# Tuning a nanobody against a Pseudomonas GAD-like domain protein

Target sequence: MRDEYLELFIDNMGEATSRREVPASSIDKYRGVLPDRLLAYWQQEGWAGYAGGRFWTVDPDEYTPLLREWIKRSELADIDDYHVIGRTGFGTFYLWGQRYHRKVTVSCADNWVLAMKGEVHTPNPDPDRSLGVFFAMAEPDDFDFEDIEENYLFERAVQRLGPLSESEMYGFVPALSAGGQARIENLQKLDVNVHLMILHQLSHG

Starting nanobody: EVQLVESGGGVVQPGGSLRLSCVASRIIITGGPRAWYRQTPGNQRDWLATIYSNGIAYYADSVKGRFTVSRDNAKNTVYLQMNSLRPEDTALYYCRDRATKYWGQGTLVTVSS

Predicted complex (target, then binder):
């Protein structure tokens, strides 16, 4: 049965449009590492896409090693142990810290890391509440990407390129870090793992 | 409590130059995109320039060639160098951090004799 946080998330984001069953081995691996509430959501909903593919819950194993490269040279690397718990259709990633919870967001597409200086060391006594609030406050526009004129891209990307599967993302070609512009005509539907590797090489090279 | 603080505004004669700064406090960002806007009374904010983490910048046609944006990631600061200023450049100048979507409070630039 969905809890009140997941109910709010579904009210805002809609039902999952794509699901993959989470293996029991993945649940067991992350017990004591990720919040019990997130593991319950994995059991109830799977790893899934929401709001047409704007936001995805993910297998942390697929993304965490690579996303740690984005924070490796920052002071964040010494603060917490991070795991990726979600992504957007444009390559923004939500990291969960074992000590301080939801503090770090990474955009691979435009190569930034966001964290609040005054909050990254703030003790959080209730990981399930912290996880629940993240879901309850989520809205589709939070997971969209602005073009160069600050207009949202997701609906236009779906119309132009078709919907995403769980293995896909919308990515700019050429990449923004290689001089590309954030414009609809520069988006392609790409394999997420292939494109993330390219973005990693361009940023960490 | 993210704060973006613009500074460097003032009064300058036509043809003069000013350098604006935008510092972000209380955030850890490794080069997120930042943009400059300006606004005159009764009008919408006009986009002027955006600078990305790698230093690549894009400009509105109205300021291309006269304005240059740059960044110092170590100080979490973005600059707008404004040259060959004209009376129509008189405006309140804003900085926006595109990762957090926060706006600064603005700094006033007046170009007059």
């Amino acid at each position: 049965m969905r809890d009140e946080y997941l109910e709010l998330f579904i009210d805002n984001m809609g039902e999952a449009t794509s699901r993959r069953e989470v293996p029991a081995s993945s649940i067991d691996k992350y017990r004591g590492v990720l919040p019990d509430r997130l593991l319950a959501y994995w059991q109830q909903e799977g790893w899934a896409g929401y709001a047409g593919g704007r936001f995805w819950t993910v297998d942390p194993d697929e993304y965490t090693p690579l996303l740690r490269e984005w924070i490796k040279r920052s002071e964040l690397a010494d603060i917490d142990d991070y795991h990726v718990i979600g992504r957007t259709g444009f390559g923004t990633f939500y990291l969960w810290g074992q000590r301080y919870h939801r503090k770090v967001t990474v955009s691979c597409a435009d190569n930034w890391v966001l964290a609040m200086k005054g909050e990254v060391h703030t003790p959080n006594p209730d990981p399930d509440r912290s996880l629940g609030v993240f879901f309850a406050m989520a809205e589709p526009d939070d997971f969209d990407f602005e073009d160069i004129e600050e207009n949202y891209l997701f609906e236009r990307a779906v119309q132009r390129l078709g919907p995403l599967s769980e293995s896909e993302m919308y990515g700019f070609v050429p990449a923004l870090s290689a001089g590309g512009q954030a414009r609809i005509e520069n988006l392609q539907k790409l394999d997420v793992n292939v494109h993330l590797m390219i973005l990693h090489q361009l940023s960490h090279g | 409590e993210v704060q973006l603080v613009e500074s460097g505004g003032g009064v300058v004669q036509p043809g003069g130059s000013l350098r604006l700064s935008c510092v972000a406090s209380r955030i850890i960002i490794t080069g997120g995109p930042r943009a400059w806007y300006r606004q005159t009374p009764g009008n919408q904010r006009d986009w002027l320039a955006t600078i990305y983490s790698n230093g690549i910048a894009y400009y509105a046609d109205s300021v291309k060639g006269r304005f240059t944006v740059s960044r110092d990631n170590a100080k979490n600061t973005v600059y707008l160098q404004m040259n060959s200023l004209r009376p129509e450049d008189t405006a309140l100048y804003y900085c926006r951090d595109r990762a957090t979507k926060y706006w600064g409070q603005g700094t006033l630039v007046t170009v007059s004799s």

The site on the GAD-like domain protein included a largely hydrophobic strand (W112, V113, L114), an acidic loop from E146 to E150, and another loop from L176 to Q181. The nanobody's CDR1 lay along the strand, CDR3 reached both the strand and the acidic loop, and CDR2 approached the other loop. Numbering is sequential along each chain and follows no antibody scheme.

All structures and outcomes here were computed, with no assay behind them. Each variant was compared with the parent sequence, the best design up to that point.

## 1. R98->P

The CDR3 mutation R98->P ranked far lower. Arginine had formed a salt bridge with target E146 and a hydrogen bond to the backbone of D147. The variant could not be placed reliably on the target, perhaps because proline's rigid ring distorted CDR3.

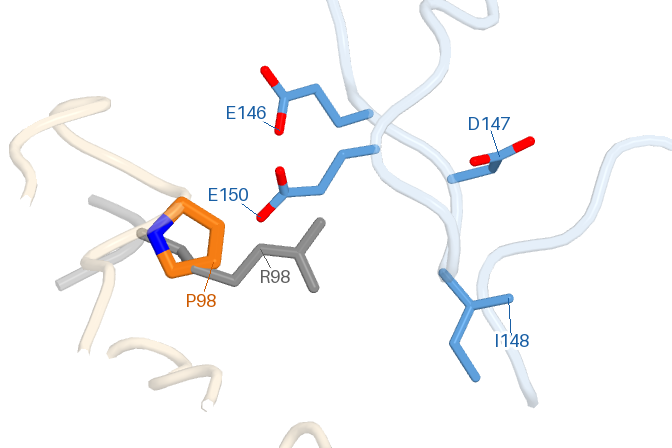
R98->P near target E146, D147 and E150, with the old side chain gray, the new one orange and target residues blue. The close-ups each come from a single predicted structure, whose polar contacts are dashed; the description keeps to bonds found in a majority of the models.

## 2. R98->Y

R98->Y left the ranking about the same. Tyrosine exchanged arginine's contacts with target E146 and D147 for a hydrogen bond to E150, while binder Y58 lost its packing against target I148. The salt bridge thus appeared replaceable, but the parent sequence was kept.

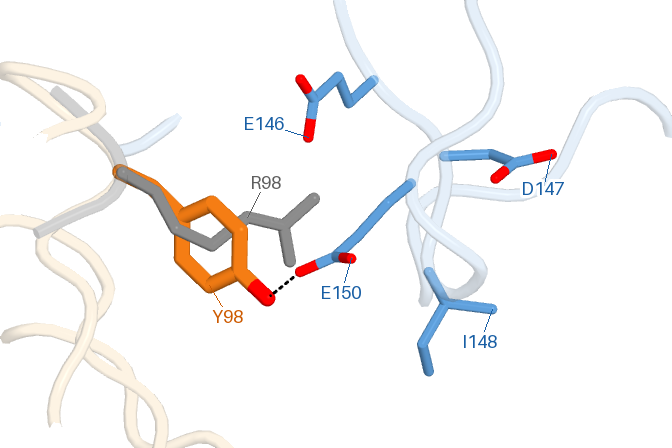
R98->Y beside target E146, D147, I148 and E150.

## 3. A99->Y

With A99->Y in CDR3, the modelled interface deteriorated. Alanine had rested against target W112, and tyrosine reached L114 as well. Although binder I29 and Y52 gained contacts, binder T100 and I27 lost theirs with target L114 and M116, respectively. The larger ring may have displaced its neighbours.

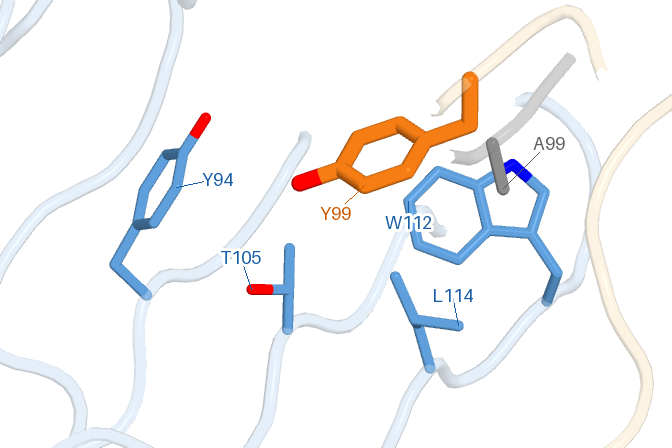
A99->Y beside target W112 and L114.

## 4. I28->E

The CDR1 mutation I28->E came out level and was not adopted. Glutamate kept the backbone hydrogen bond with target A115 and contact with K117, but lost isoleucine's packing against E75, L76 and A115. That packing seemed dispensable.

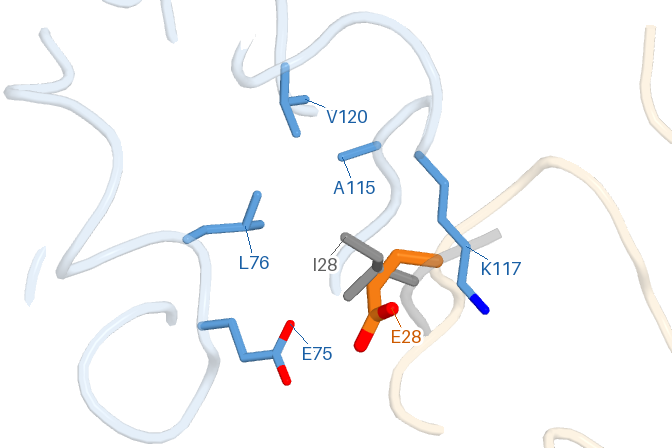
I28->E among target E75, L76, A115 and K117.

## 5. I28->Y

I28->Y ranked higher and entered the parent sequence. The backbone hydrogen bond with target A115 persisted, while packing shifted from E75, L76, A115 and K117 to L114. An aromatic ring can cover a leucine side chain well, which may explain the gain.

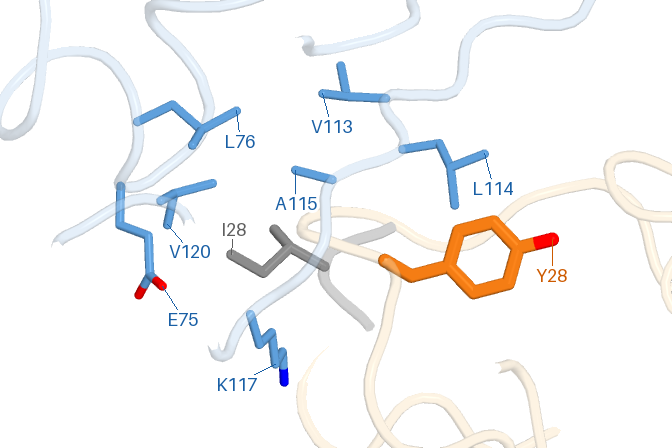
I28->Y near target L76, L114, A115 and K117.

## 6. R96->L

The CDR3 variant R96->L was predicted to bind more weakly. Arginine had formed salt bridges with target E146 and E150, whereas leucine only grazed E150. Binder R98 also lost its bridge to target E146. New packing between binder Y28 and target I79 apparently could not offset the lost charge pairing.

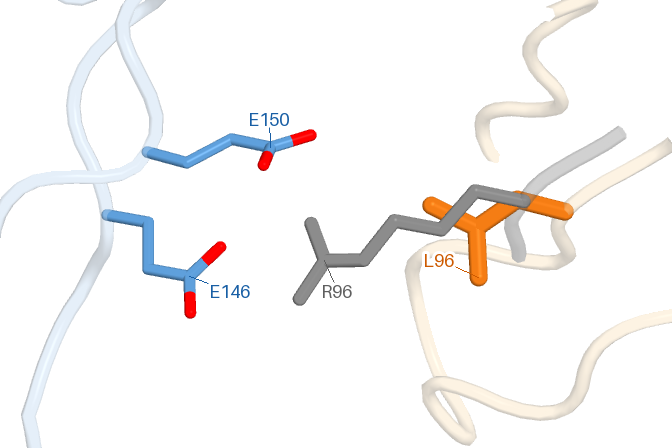
R96->L opposite target E146 and E150.

## 7. Y28->W

Y28->W came out behind in the prediction. Tryptophan lay against target A115 but lost the backbone hydrogen bond there and the packing with L114. Binder I27 also parted from target L114 and M116, although binder V2 and T30 gained contacts. The bulkier ring probably fitted the strand less well.

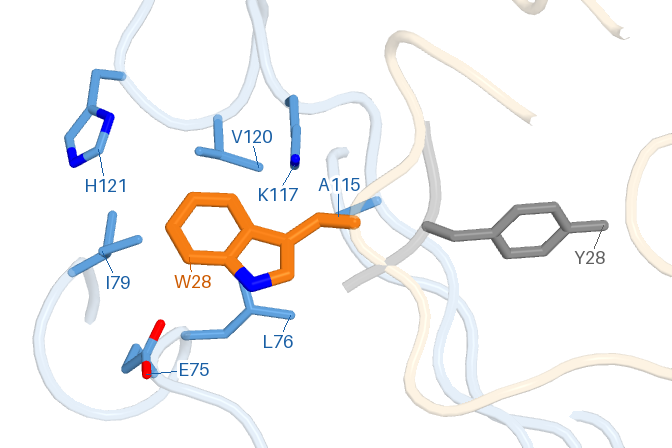
Y28->W among target L76, I79, A115 and K117.

## 8. I56->L

In CDR2, I56->L made no appreciable difference and was set aside. Isoleucine had packed against target S177, while leucine only brushed L176 and G179. Elsewhere, binder T30 gained a backbone hydrogen bond with target V113 and binder Y58 lost its bond to target G180, changes that may have cancelled.

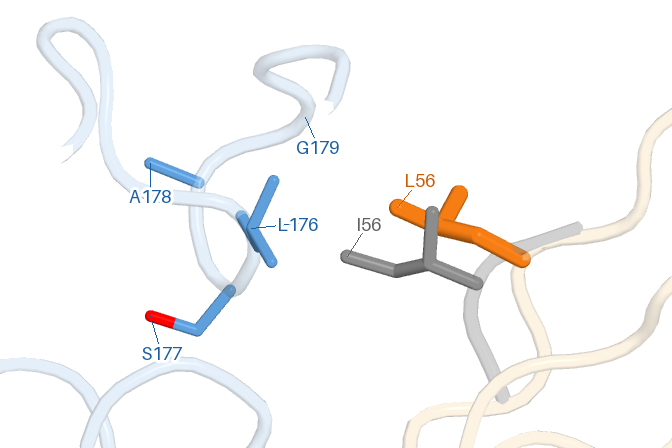
I56->L beside target L176, S177 and G179.

## 9. K101->L

The CDR3 variant K101->L was less likely to bind, by the model. Lysine had lightly touched target D141, E146 and Y152. Leucine retained only the faint E146 contact, and binder R98 lost its hydrogen bond to target D147. A positive charge near acidic residues may help even without a salt bridge.

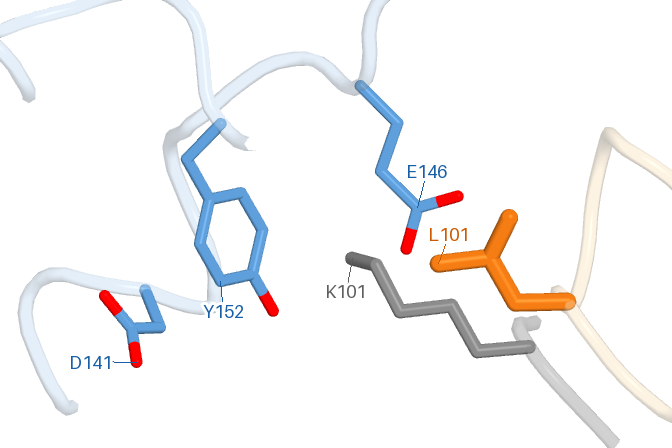
K101->L near target D141, E146 and Y152.

## 10. P33->V

P33->V in CDR1 ranked alongside the parent sequence, which was retained. Valine kept proline's contact with target D110 but not W112. Binder R98 left target E146 and D147 for a salt bridge with D110, and binder T30 gained contacts with target S74 and V113, an apparently even exchange.

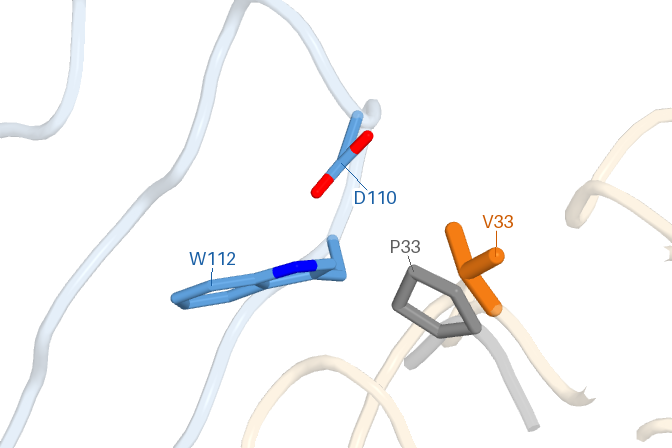
P33->V beside target D110 and W112.

## 11. Y58->I

The prediction was essentially unchanged by Y58->I in CDR2, so tyrosine stayed. It had hydrogen-bonded to the target backbone at G179 and G180 and lain against G179 and Q181. Isoleucine instead met target I148, a hydrophobic contact that seemed to serve about as well.

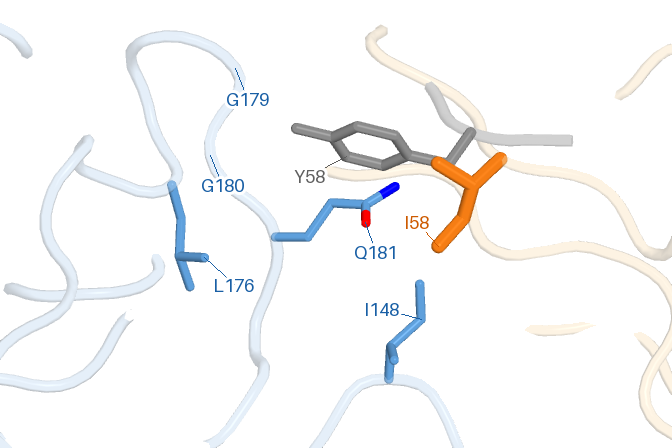
Y58->I near target I148, G179, G180 and Q181.

## 12. Y28->D

Y28->D fell far behind in the prediction. Tyrosine had covered target L114 and bonded to the A115 backbone, but the variant had no dependable modelled position. Because glutamate had been tolerated in place of isoleucine, charge alone is an unlikely explanation. Aspartate's shorter side chain may also have mattered.

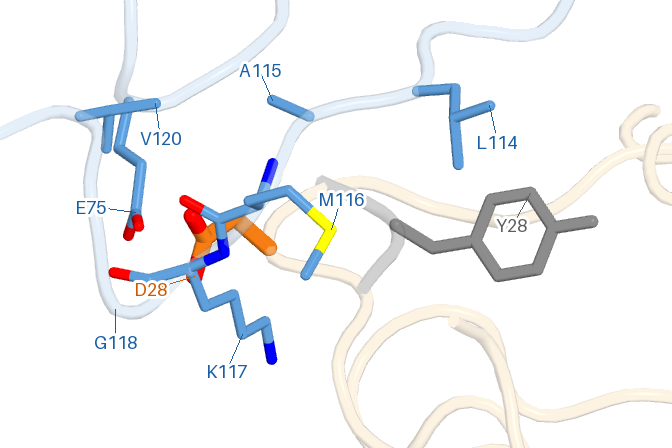
Y28->D laid onto the earlier design's pose, near target L114, A115 and K117.

## 13. R96->N

R96->N ranked lower. The salt bridges with target E146 and E150 disappeared, and asparagine made no consistent contact. Since leucine had also fallen behind, the position probably needed arginine's reach and charge, which polarity alone could not replace.

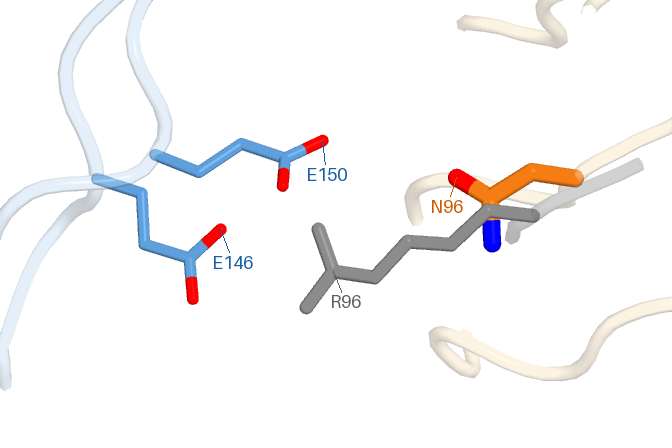
R96->N opposite target E146 and E150.

## 14. R98->S

With R98->S the modelled interface improved, and the mutation was carried forward. Serine replaced salt bridges to target E146 and E150, and a hydrogen bond to the D147 backbone, with a hydrogen bond to E150. Binder W47 now packed against target E149, while binder T50 and T30 bonded to the backbones of target I148 and V113, respectively. The small side chain may have let the acidic loop settle closer.

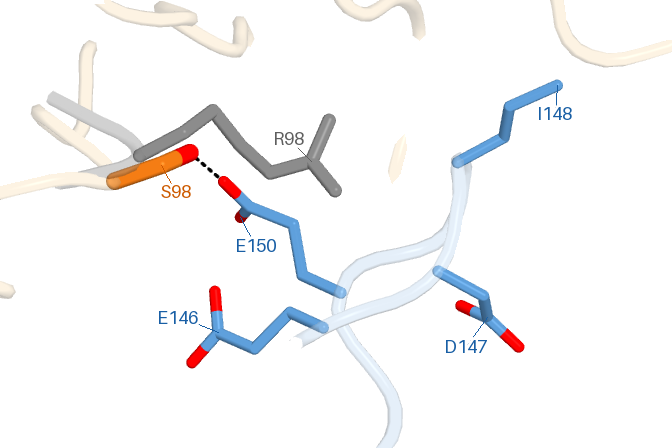
R98->S beside target E146, D147, I148 and E150.

## 15. K101->Y

K101->Y was predicted to bind far more weakly. Lysine had only skimmed target D141, E146 and Y152, yet the variant yielded no trustworthy arrangement of the complex. Lost charge and added bulk are plausible causes, though no new contacts could be assessed.

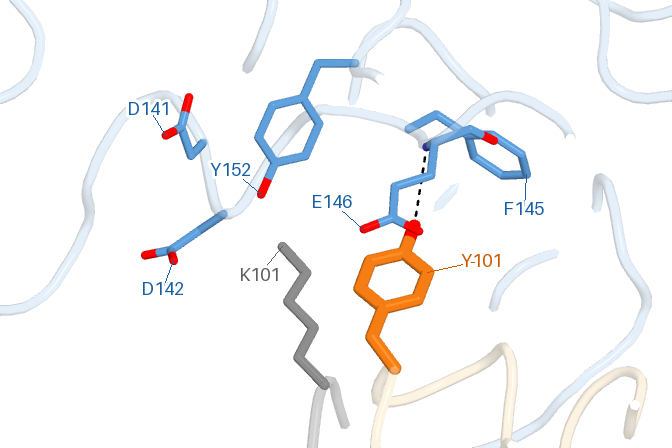
K101->Y near target D141, D142, E146 and Y152.

## 16. I56->N

I56->N came out ahead and joined the parent sequence. Isoleucine had by now only grazed target G179, and asparagine made similarly faint contact with L176 and G179. These contacts do not explain the gain, although a polar side chain might suit the interface's edge.

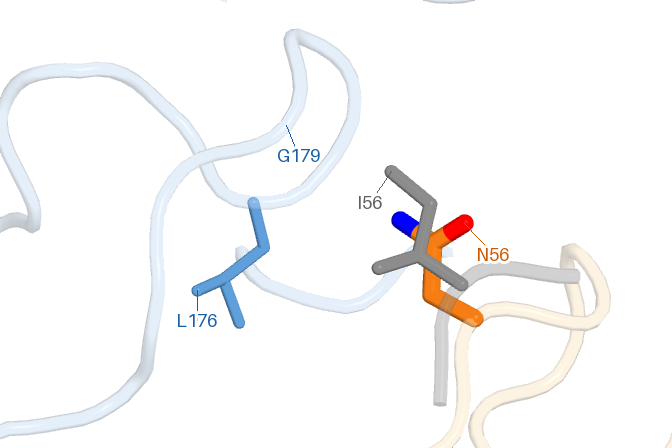
I56->N beside target L176 and G179.

## 17. S98->R

The reversion S98->R ranked far lower. Arginine recovered its bonds with target E146, D147 and E150, and binder K101 bonded to the target D141 backbone. However, binder A35, W47 and T50 lost contact with target E150, E149 and I148, respectively. The loop's close fit seemed to matter more than added salt bridges.

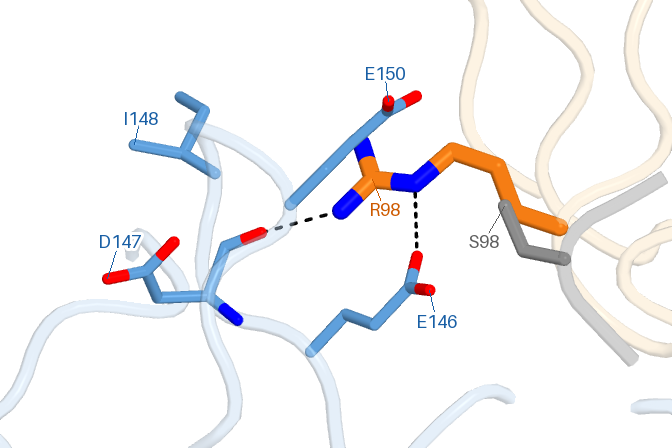
S98->R beside target E146, D147, I148 and E150.

## 18. K101->D

The modelled interface deteriorated sharply with K101->D. Lysine had rested against target Y152, whereas aspartate held no lasting contact. Binder I27 and A35 also separated from target M116 and E150, respectively. Repulsion from nearby acidic residues is a likely cause, consistent with every tested replacement of this lysine ranking lower.

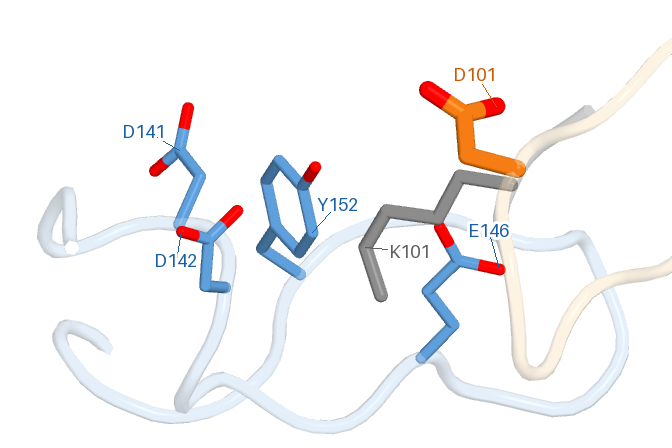
K101->D near target D141, D142, E146 and Y152.

## The resulting design

Best sequence: EVQLVESGGGVVQPGGSLRLSCVASRIYITGGPRAWYRQTPGNQRDWLATIYSNGNAYYADSVKGRFTVSRDNAKNTVYLQMNSLRPEDTALYYCRDSATKYWGQGTLVTVSS

This design carried I28->Y, R98->S and I56->N. It ranked far higher than the starting nanobody, and its interface was predicted with moderate confidence.

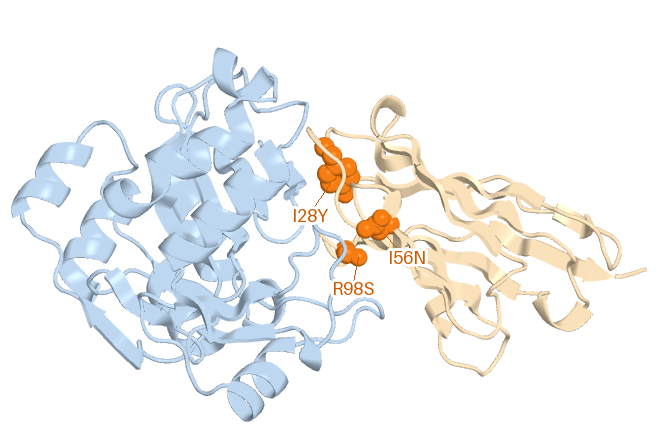
The final complex, with the target pale blue, the binder pale orange and the mutated side chains as orange spheres.

## What the target wants from a binder

Along the target strand, the predictions favored backbone pairing surrounded by well-fitted packing. Binder T30 bonded to target V113, binder Y28 and T100 covered target L114, and binder I27 met target M116. Tyrosine was the best residue tried at binder position 28, and a small alanine was preferred to tyrosine at 99, against target W112.

Around the acidic loop, the predictions favored long, positive side chains at binder positions 96 and 101, but a small hydrogen-bonding serine at 98. That combination apparently left room for binder A35, W47 and T50 to engage the loop. Asparagine was preferred at binder position 56, while 33 and 58 tolerated the substitutions tried.

The predictions argued against removing the binder's charge at 96 or 101, placing proline or arginine at 98, and using tryptophan or aspartate at 28. A side chain's own contacts were an incomplete guide, because gains at one position could come with losses across the rest of the interface.